# Reading Mutations in a Minibinder Against a DUF1048 Protein

How does a small protein hold a surface that mixes broad aromatic rings, flexible charged side chains and a loop with exposed backbone? Rings call for close packing, charges for complementary partners, and backbone for well-aimed hydrogen bonds. This is the problem posed by a site on a DUF1048 domain-containing protein from Nocardioidaceae. All structures and binding effects here are inferred by computation, not observed in experiments.

The target sequence is: MPKWREEKKRYKQYKARKAQLPASYGETIDAVERYALRFGPATGESVVAMLEELIEIIEKGQKDNVTVREIVGDDPVRFADELLKRYPTNPWAAKEQQRLADTVNHVARSEA

The starting binder, 83 residues long, is: SGESVRILRRVQDLRGEQFVRFFLSEAAEFAERVYGLSPAEQRARAKRFLEENASDVLIMLSDEEYEQLLGVVLREIERAAAQ

Co-folded model of the target and the binder:
Amino acid sequence: MPKWREEKKRYKQYKARKAQLPASYGETIDAVERYALRFGPATGESVVAMLEELIEIIEKGQKDNVTVREIVGDDPVRFADELLKRYPTNPWAAKEQQRLADTVNHVARSEA
Amino acid sequence: SGESVRILRRVQDLRGEQFVRFFLSEAAEFAERVYGLSPAEQRARAKRFLEENASDVLIMLSDEEYEQLLGVVLREIERAAAQ
């Protein structure tokens, strides 16, 4: 079985866990997921791991009667970015970063 | 094709336009490396290409959507062979 098939099973389990939460918590998870997937992890493993961490944080808060605002704080973008930092970046971003560095380094050597 | 447009829109909704552009660029480069292989080998290599370059998307797709995305890669191979 390809590795991504195991990761897909974990993703399905994550979706089932999300569906069990009250609507405000589920909607919060959806919003963070949408944001994170635009910038974030490079692989199926890293995506599912990130989403599992996200839902664990939200589930713990909900179980302890902590509100969405209290869990996420005043800066939802910062909350999502702190989550994203723990996972490998998207490979197309890394490739473009390297292309930029290579180009400028080449140009700079031509000036020396 | 309409299936290609639909699945690429789905992927764009999941991961954004920059991912789709990157994916298609990588698929085109991949196609140049494999268009001379047998159809069976092309399909096997295309599946590996998806695992290596889109596993983050694959985990979110239905089996039908997976086959549609594989179809996009196979059509890139056909396009490369026609050039």

Each candidate adds script-chosen mutations to the template, meaning the best design so far, and is compared with it. Mutated residues always belong to the binder.

## Gly16 to Asp, Phe22 to Ser, Ile59 to Thr

Do these mutations weaken or strengthen the binder's association with the target? They greatly weaken it, by prediction.

In the template, Phe22 lies against target Trp92 and Lys95, while Ile59 nestles among target Glu7, Lys8, Gly44 and Val47. Gly16 only grazes target Arg38. The candidate cannot be placed reliably, but shrinking two hydrophobic side chains into polar ones plausibly undermines both patches.

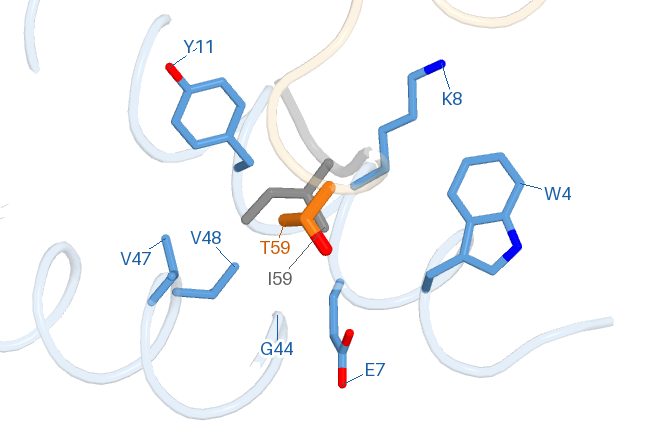
Ile59 to Thr, with the old side chain gray, the new one orange, and target residues including Glu7, Lys8, Gly44 and Val47 blue. Throughout, dashed lines are the polar contacts of just the one model drawn; the text goes by what most predictions agree on, which may be fewer bonds.

## Glu29 to Tyr, Asp56 to Ser, Ile59 to Leu

Might these changes make a weaker binder? Yes, a weaker one is predicted.

Leu59 keeps isoleucine's partners and adds target Tyr11, and Tyr29 reaches target Arg99. However, Ser56 retains target Thr43 without Ala42, binder Gln18 leaves target Trp92, and binder Glu26 approaches the like-charged target Glu96. Those costs may outweigh the added packing.

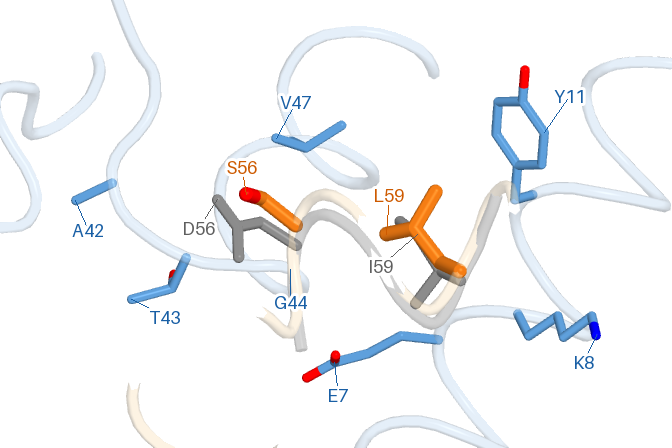
Ile59 to Leu and Asp56 to Ser, near target Glu7, Lys8, Tyr11, Ala42 and Thr43.

## Gln18 to Arg, Phe19 to Val, Ser55 to Thr

Would this candidate hurt the binder's grip? No, it is predicted to improve it, and it becomes the template.

Thr55, in the binder's loop, keeps serine's hydrogen bond to the backbone of target Gly44 and adds packing against target Trp4, plausibly through its extra methyl group. In helix 2, Arg18 meets target Trp92 as glutamine does, while Val19 loses steady contact with that ring. A favorable combination need not be favorable in every part.

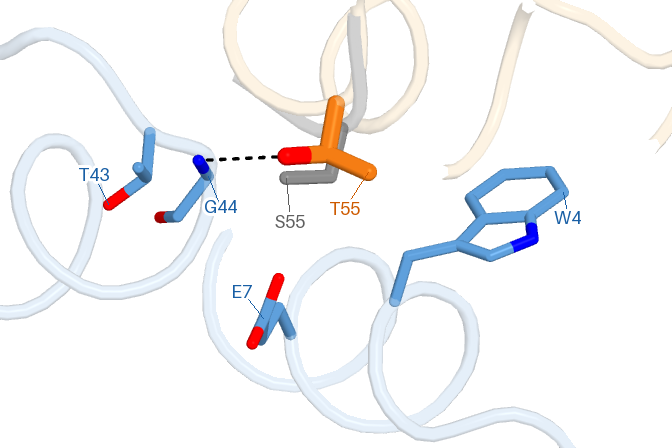
Ser55 to Thr, beside target Trp4, Glu7, Thr43 and Gly44.

## Asp56 to Gly, Leu58 to Ile

If the template acquires this pair, which way does binding move? Upward, the prediction says, and both mutations are carried forward.

Asp56 rests on target Thr43, whereas Gly56 only brushes that region. Position 58 touches target Trp4 either way, and binder Phe22 loses target Lys95. These contacts do not explain the gain, though glycine's backbone freedom might help the binder's loop settle.

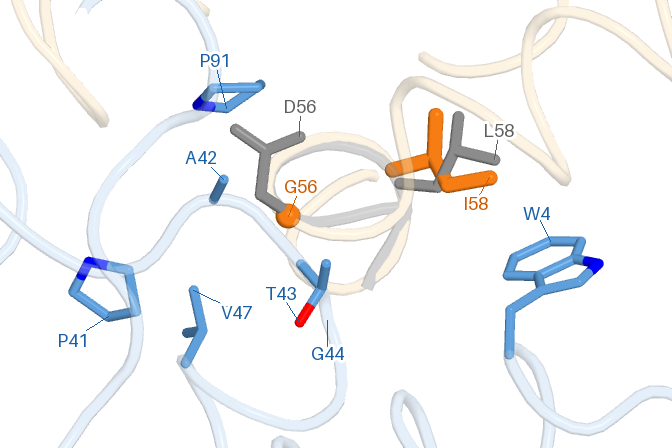
Asp56 to Gly and Leu58 to Ile, near target Trp4, Ala42, Thr43 and Gly44.

## Arg15 to Ile, Phe22 to Gln, Asp63 to Gln

What verdict describes the predicted effect on binding? Decline, and a steep one.

Arg15, in helix 1, hydrogen-bonds to the backbone of target Leu37 and Pro41, which an isoleucine side chain cannot do. Asp63, in helix 4, forms salt bridges with target Arg5 and Lys8, whereas neutral Gln63 scarcely reaches Lys8. Gln22 still meets target Trp92, now joined by binder Phe23 and Glu26, but this apparently cannot compensate.

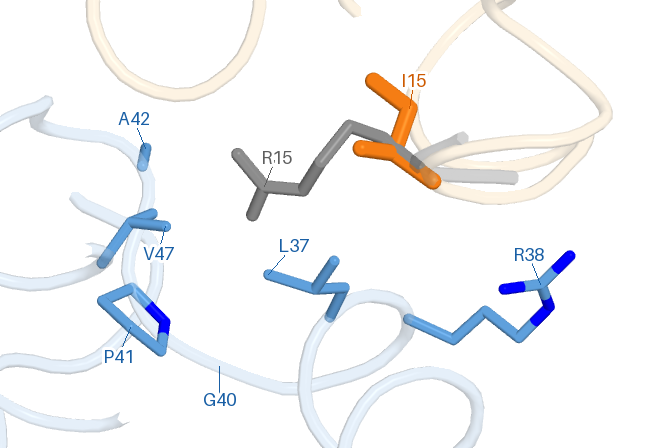
Arg15 to Ile, beside target Leu37, Arg38, Gly40 and Pro41.

## Gln12 to Glu, Val19 to Phe, Phe22 to Trp

Does this trio weaken or strengthen the association? It strengthens the modelled association, and all three mutations enter the template.

The restored Phe19 covers target Pro91 as well as Trp92. Trp22 spans target Ala42, Pro91 and Trp92, where phenylalanine meets only Trp92. Larger rings probably suit this nonpolar surface. Position 12 stays at the fringe of target Arg38. Elsewhere, binder Arg15 gains a hydrogen bond to the backbone of target Gly40, and binder Ile59 loses target Val47.

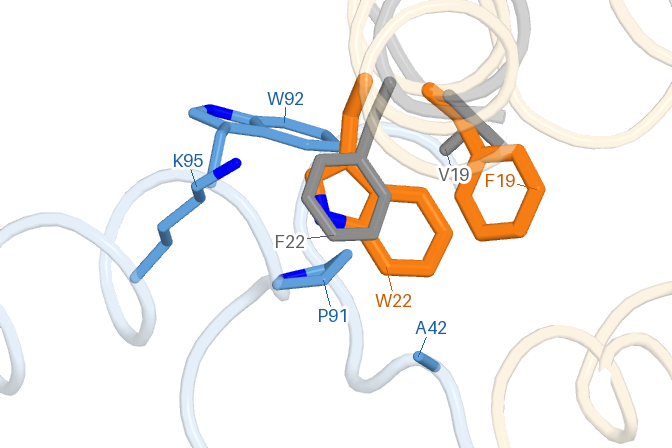
Phe22 to Trp and Val19 to Phe, with target Ala42, Pro91, Trp92 and Lys95.

## Phe19 to Leu, Ile58 to Ala, Met60 to Arg

Could you tell whether this makes a weaker binder? Yes, far weaker in the prediction.

In the template, Phe19 covers target Pro91 and Trp92, Ile58 meets target Trp4, and Met60 lies against target Tyr11 and Leu37. No dependable bound arrangement emerges for the candidate. Trimming two hydrophobic side chains and putting a charge in place of a third may remove too much nonpolar packing.

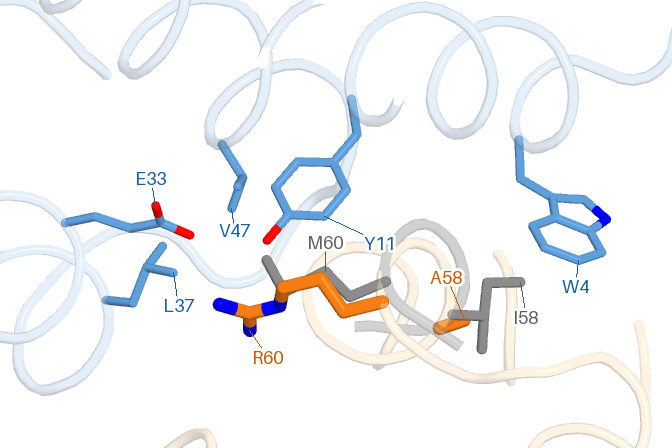
Met60 to Arg and Ile58 to Ala, near target Trp4, Tyr11 and Leu37.

## Glu12 to Tyr, Phe19 to Leu, Glu51 to Lys

Would these mutations hurt the grip? Yes, they are expected to weaken it greatly.

Leu19 keeps target Trp92 but not Pro91. Lys51, in helix 3, still leans on target Trp4 but loses glutamate's hydrogen bond: tryptophan's ring NH needs an acceptor, which charged lysine lacks. Tyr12 remains marginal beside target Arg38. How the cost divides is unclear.

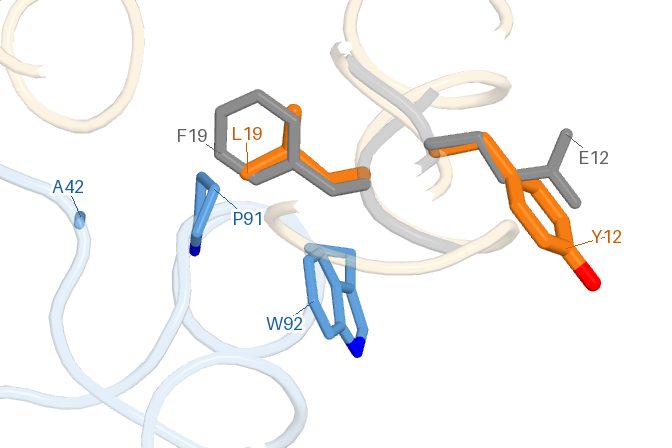
Phe19 to Leu and Glu12 to Tyr, with target Ala42, Pro91 and Trp92.

## Glu26 to Gln, Ala54 to Tyr, Ile59 to Asn

Supposing the template takes these on, where does binding go? Sharply downward, by prediction.

Asn59 hydrogen-bonds to target Glu7 and stays against Lys8, but gives up isoleucine's packing with target Trp4 and Gly44. Gln26 loses a salt bridge to target Lys95, as does binder Glu29, and Tyr54 finds no steady partner. The new hydrogen bond appears to be a poor exchange.

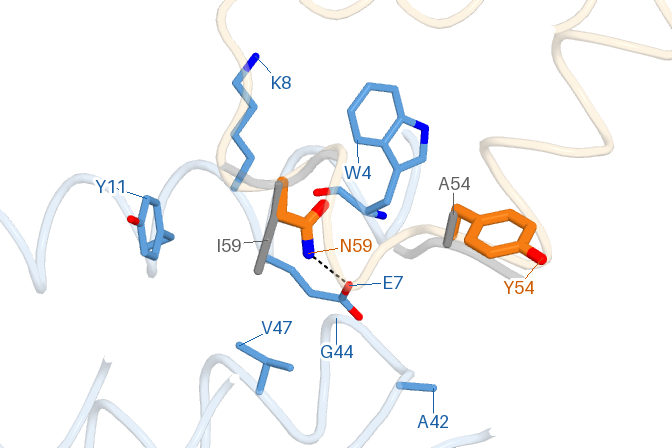
Ile59 to Asn and Ala54 to Tyr, near target Trp4, Glu7, Lys8, Ala42 and Gly44.

## Asp13 to Glu, Glu26 to Ile, Glu51 to Leu

What happens to computed binding? Decline.

Glu13 preserves the hydrogen bond from its backbone to target Arg38. The other mutations remove carboxylates: Ile26 cannot pair with target Lys95, and Leu51 touches target Trp4 without hydrogen-bonding to it. Binder Glu29 and Thr55 also lose Lys95 and Trp4, respectively, so the cost probably lies around those two target residues.

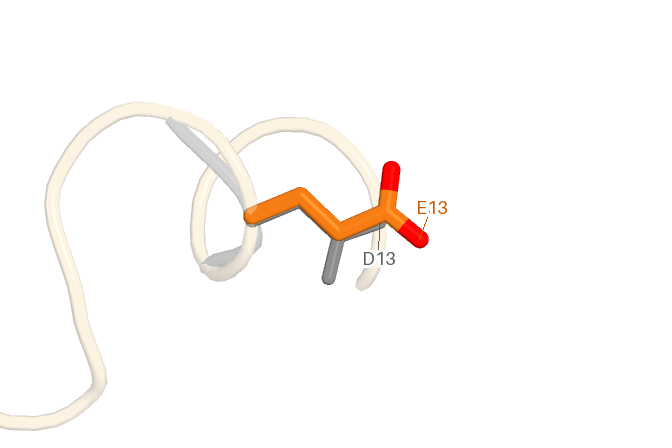
Asp13 to Glu, with no target residue near enough to be drawn.

## Trp22 to Phe, Ile58 to Leu

Does this pair weaken or strengthen the association? It weakens it in the model.

Phe22 keeps target Pro91 and Trp92 but falls short of Ala42. Leu58 still meets target Trp4, although binder Glu51 loses its hydrogen bond there. Binder Ile59 gains target Tyr11 and Val47 without rescuing the result. Ring size, side-chain branching or both may matter.

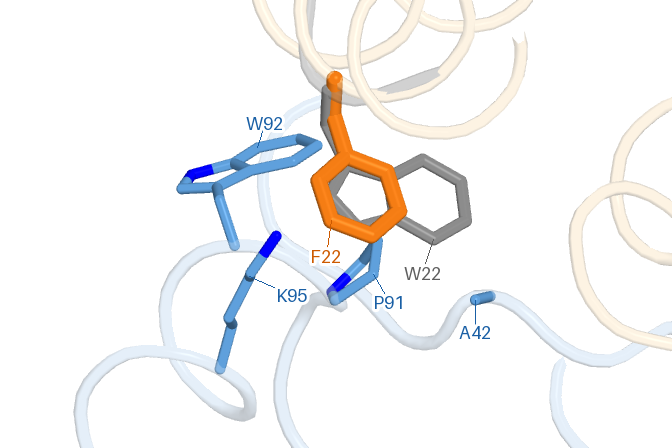
Trp22 to Phe, beside target Ala42, Pro91, Trp92 and Lys95.

## Asp13 to Ser, Glu29 to Asp

Might this candidate be a weaker binder? Not weaker, just about equivalent by prediction, so the template stays.

Position 13 bonds to target Arg38 through its backbone, which serine supplies equally well. The shorter Asp29 loses the salt bridge to target Lys95, and binder Phe19 slips off target Pro91. Neither contact therefore looks essential, a reason for caution in blaming them elsewhere.

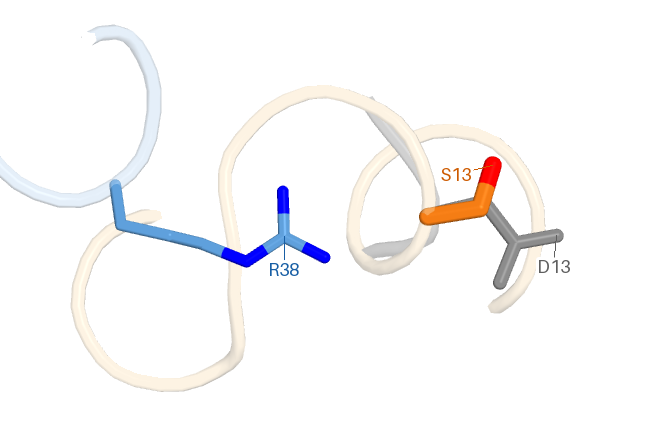
Asp13 to Ser, beside target Arg38.

## Glu12 to Tyr, Phe19 to Gln, Ile59 to Asn

Would this combination loosen the binder's hold? Yes, predicted binding is much weaker.

Tyr12 gains a hydrogen bond from its backbone to target Arg38, and Asn59 bonds to target Glu7 and the Gly44 backbone. Yet Gln19 leaves target Pro91 and Trp92, binder positions 55 and 59 leave target Trp4, and binder Leu14 and Gly56 lose their backbone bonds to the target. Added polar contacts again seem unable to replace hydrophobic fit.

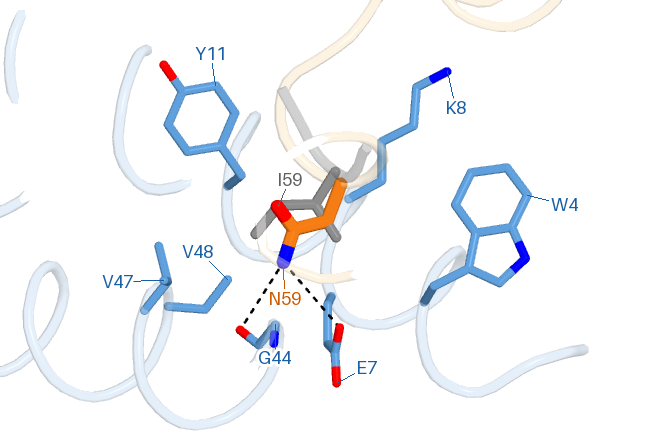
Ile59 to Asn, among target Trp4, Glu7, Lys8 and Gly44.

## Arg15 to Glu, Glu29 to Asp, Ile58 to Phe

With these in the template, which direction would binding take? Far downward, according to the computation.

The candidate has no trustworthy placement, so only the old contacts guide us. Glutamate cannot donate Arg15's hydrogen bonds to the backbone of target Leu37, Gly40 and Pro41, and may repel their carbonyl oxygens. Phe58 might crowd target Trp4. Asp29, tolerated earlier, is a less likely cause.

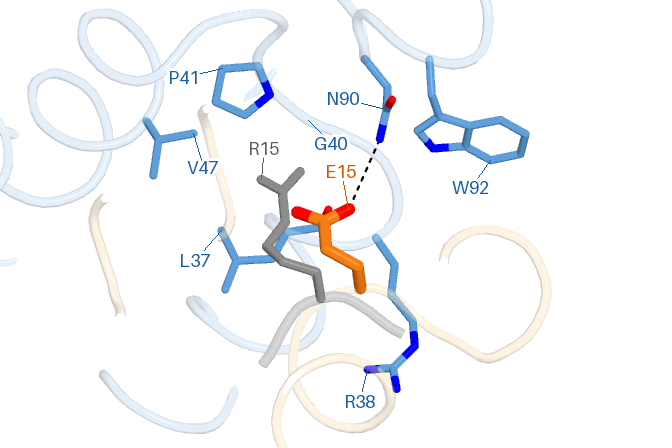
Arg15 to Glu, near target Leu37, Arg38, Gly40 and Pro41.

## Arg15 to Ser, Arg18 to Lys

Which word sums up the predicted change in binding? Decline, by a wide margin.

Little Ser15 only skims target Leu37 and Arg38, losing arginine's bonds to the target backbone. Lys18 keeps a positive charge but not the contact with target Trp92, perhaps because it lacks arginine's flat end group. Binder Leu14 also loses its backbone bond to target Arg38.

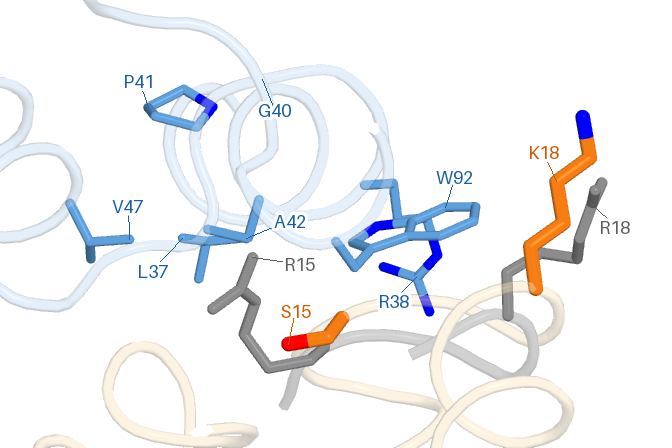
Arg15 to Ser and Arg18 to Lys, near target Leu37, Arg38, Pro41 and Trp92.

## Arg15 to Ile, Gly56 to His, Leu61 to Trp

Is the association weakened or strengthened here? It is predicted to be greatly weakened.

Ile15 touches target Leu37 but makes none of arginine's hydrogen bonds. His56 bonds to the backbone of target Ala42, as glycine does, and adds packing with target Ala42, Thr43 and Val47. Trp61 simply keeps its backbone bond to target Lys8. Binder Phe19 and Trp22 both leave target Pro91, suggesting a wider disturbance.

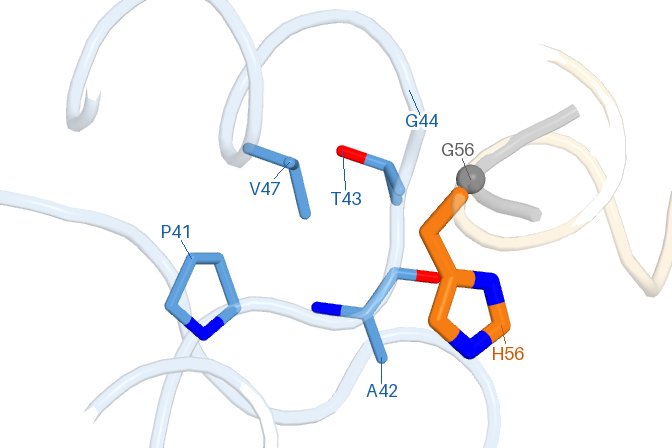
Gly56 to His, beside target Ala42, Thr43 and Val47.

## Arg15 to Met, Gly56 to Gln, Ile58 to Leu

Can you say whether this candidate binds more weakly? Yes, it is modelled as weaker.

Met15 mimics arginine's nonpolar stem against target Leu37 but lacks its hydrogen-bonding tip. Gln56 bonds to the backbone of target Ala42 and rests against Thr43 and Val47, while Leu58 stays on target Trp4. The extra packing apparently falls short of replacing the lost bonds.

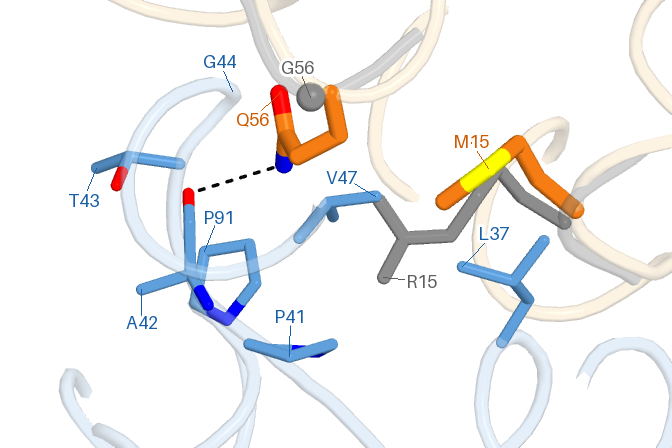
Gly56 to Gln and Arg15 to Met, near target Leu37, Pro41, Ala42 and Thr43.

## Glu12 to Lys, Glu51 to Asp, Tyr66 to Arg

Would the grip suffer from these mutations? Yes, binding is expected to weaken.

Asp51 retains both packing and hydrogen bonding with target Trp4. Arg66 meets that ring as tyrosine does, but brings positive charge close to target Arg5, and Lys12 sits at the edge of target Arg38. Repulsion is a reasonable suspect.

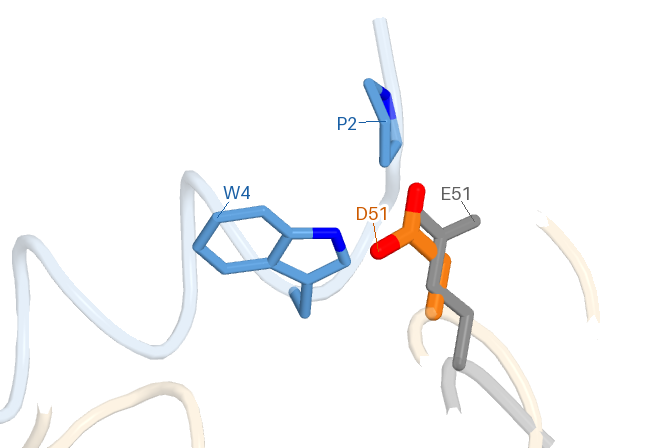
Glu51 to Asp, with target Pro2 and Trp4.

## Arg15 to Met, Trp22 to Phe, Asn53 to Met

If the template receives these mutations, how does binding shift? Steeply downward, in the prediction.

Met15 lies against target Leu37 and Ala42 without arginine's hydrogen bonds. Phe22 trades target Ala42 for Lys95, and Met53 loses asparagine's faint touch on target Ala42. Met15 and Phe22 each appear in other candidates predicted to be weaker, so their costs may add up.

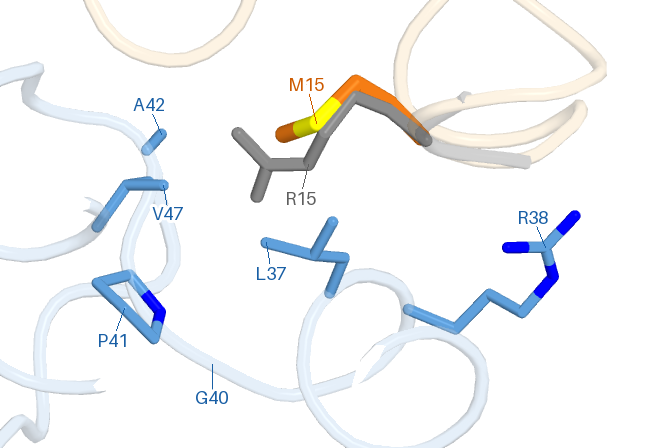
Arg15 to Met, beside target Leu37, Gly40, Pro41 and Ala42.

## What does this target want from a binder?

The best design overall is: SGESVRILRRVEDLRGERFVRWFLSEAAEFAERVYGLSPAEQRARAKRFLEENATGVIIMLSDEEYEQLLGVVLREIERAAAQ

It carries Gln12 to Glu, Gln18 to Arg, Phe22 to Trp, Ser55 to Thr, Asp56 to Gly and Leu58 to Ile, with Phe19 restored. Its interface is modelled with confidence, and it is predicted to bind far better than the starting design.

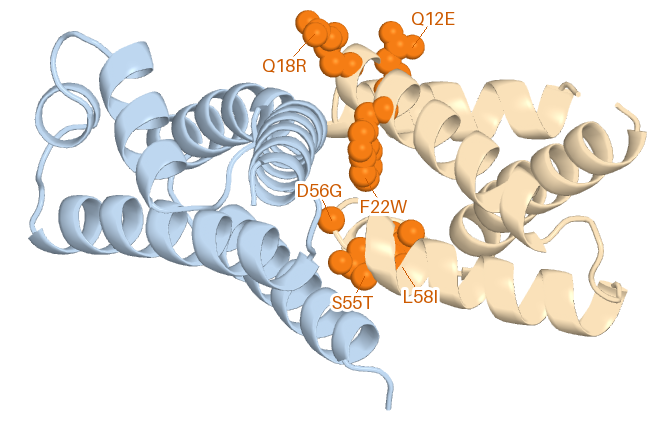
The final complex, with the target pale blue, the binder pale orange, and side chains that differ from the start as orange spheres.

Because every candidate combines mutations, preferences at single positions remain inferences. The predictions most consistently favor Arg15, whose long side chain donates hydrogen bonds to the backbone of target Leu37, Gly40 and Pro41. Every candidate that replaces it fares worse. They also favor the aromatic Phe19 and Trp22 over target Pro91 and Trp92, with Arg18 alongside.

Around target Trp4, the favored binder residues are the branched Thr55, Ile58 and Ile59, the aromatic Tyr66, and a hydrogen-bond acceptor at position 51. Gly56 lies backbone to backbone with target Ala42, and nonpolar Met60 covers target Tyr11 and Leu37. Acidic side chains complete the interface, with Asp63 facing target Arg5 and Lys8 and Glu26 facing target Lys95. Binder positions 13 and 29 appear more forgiving.

The predictions disfavor making the hydrophobic contacts smaller or polar, bringing positive charge near target Arg5, and giving up Arg15's hydrogen bonds for extra packing elsewhere.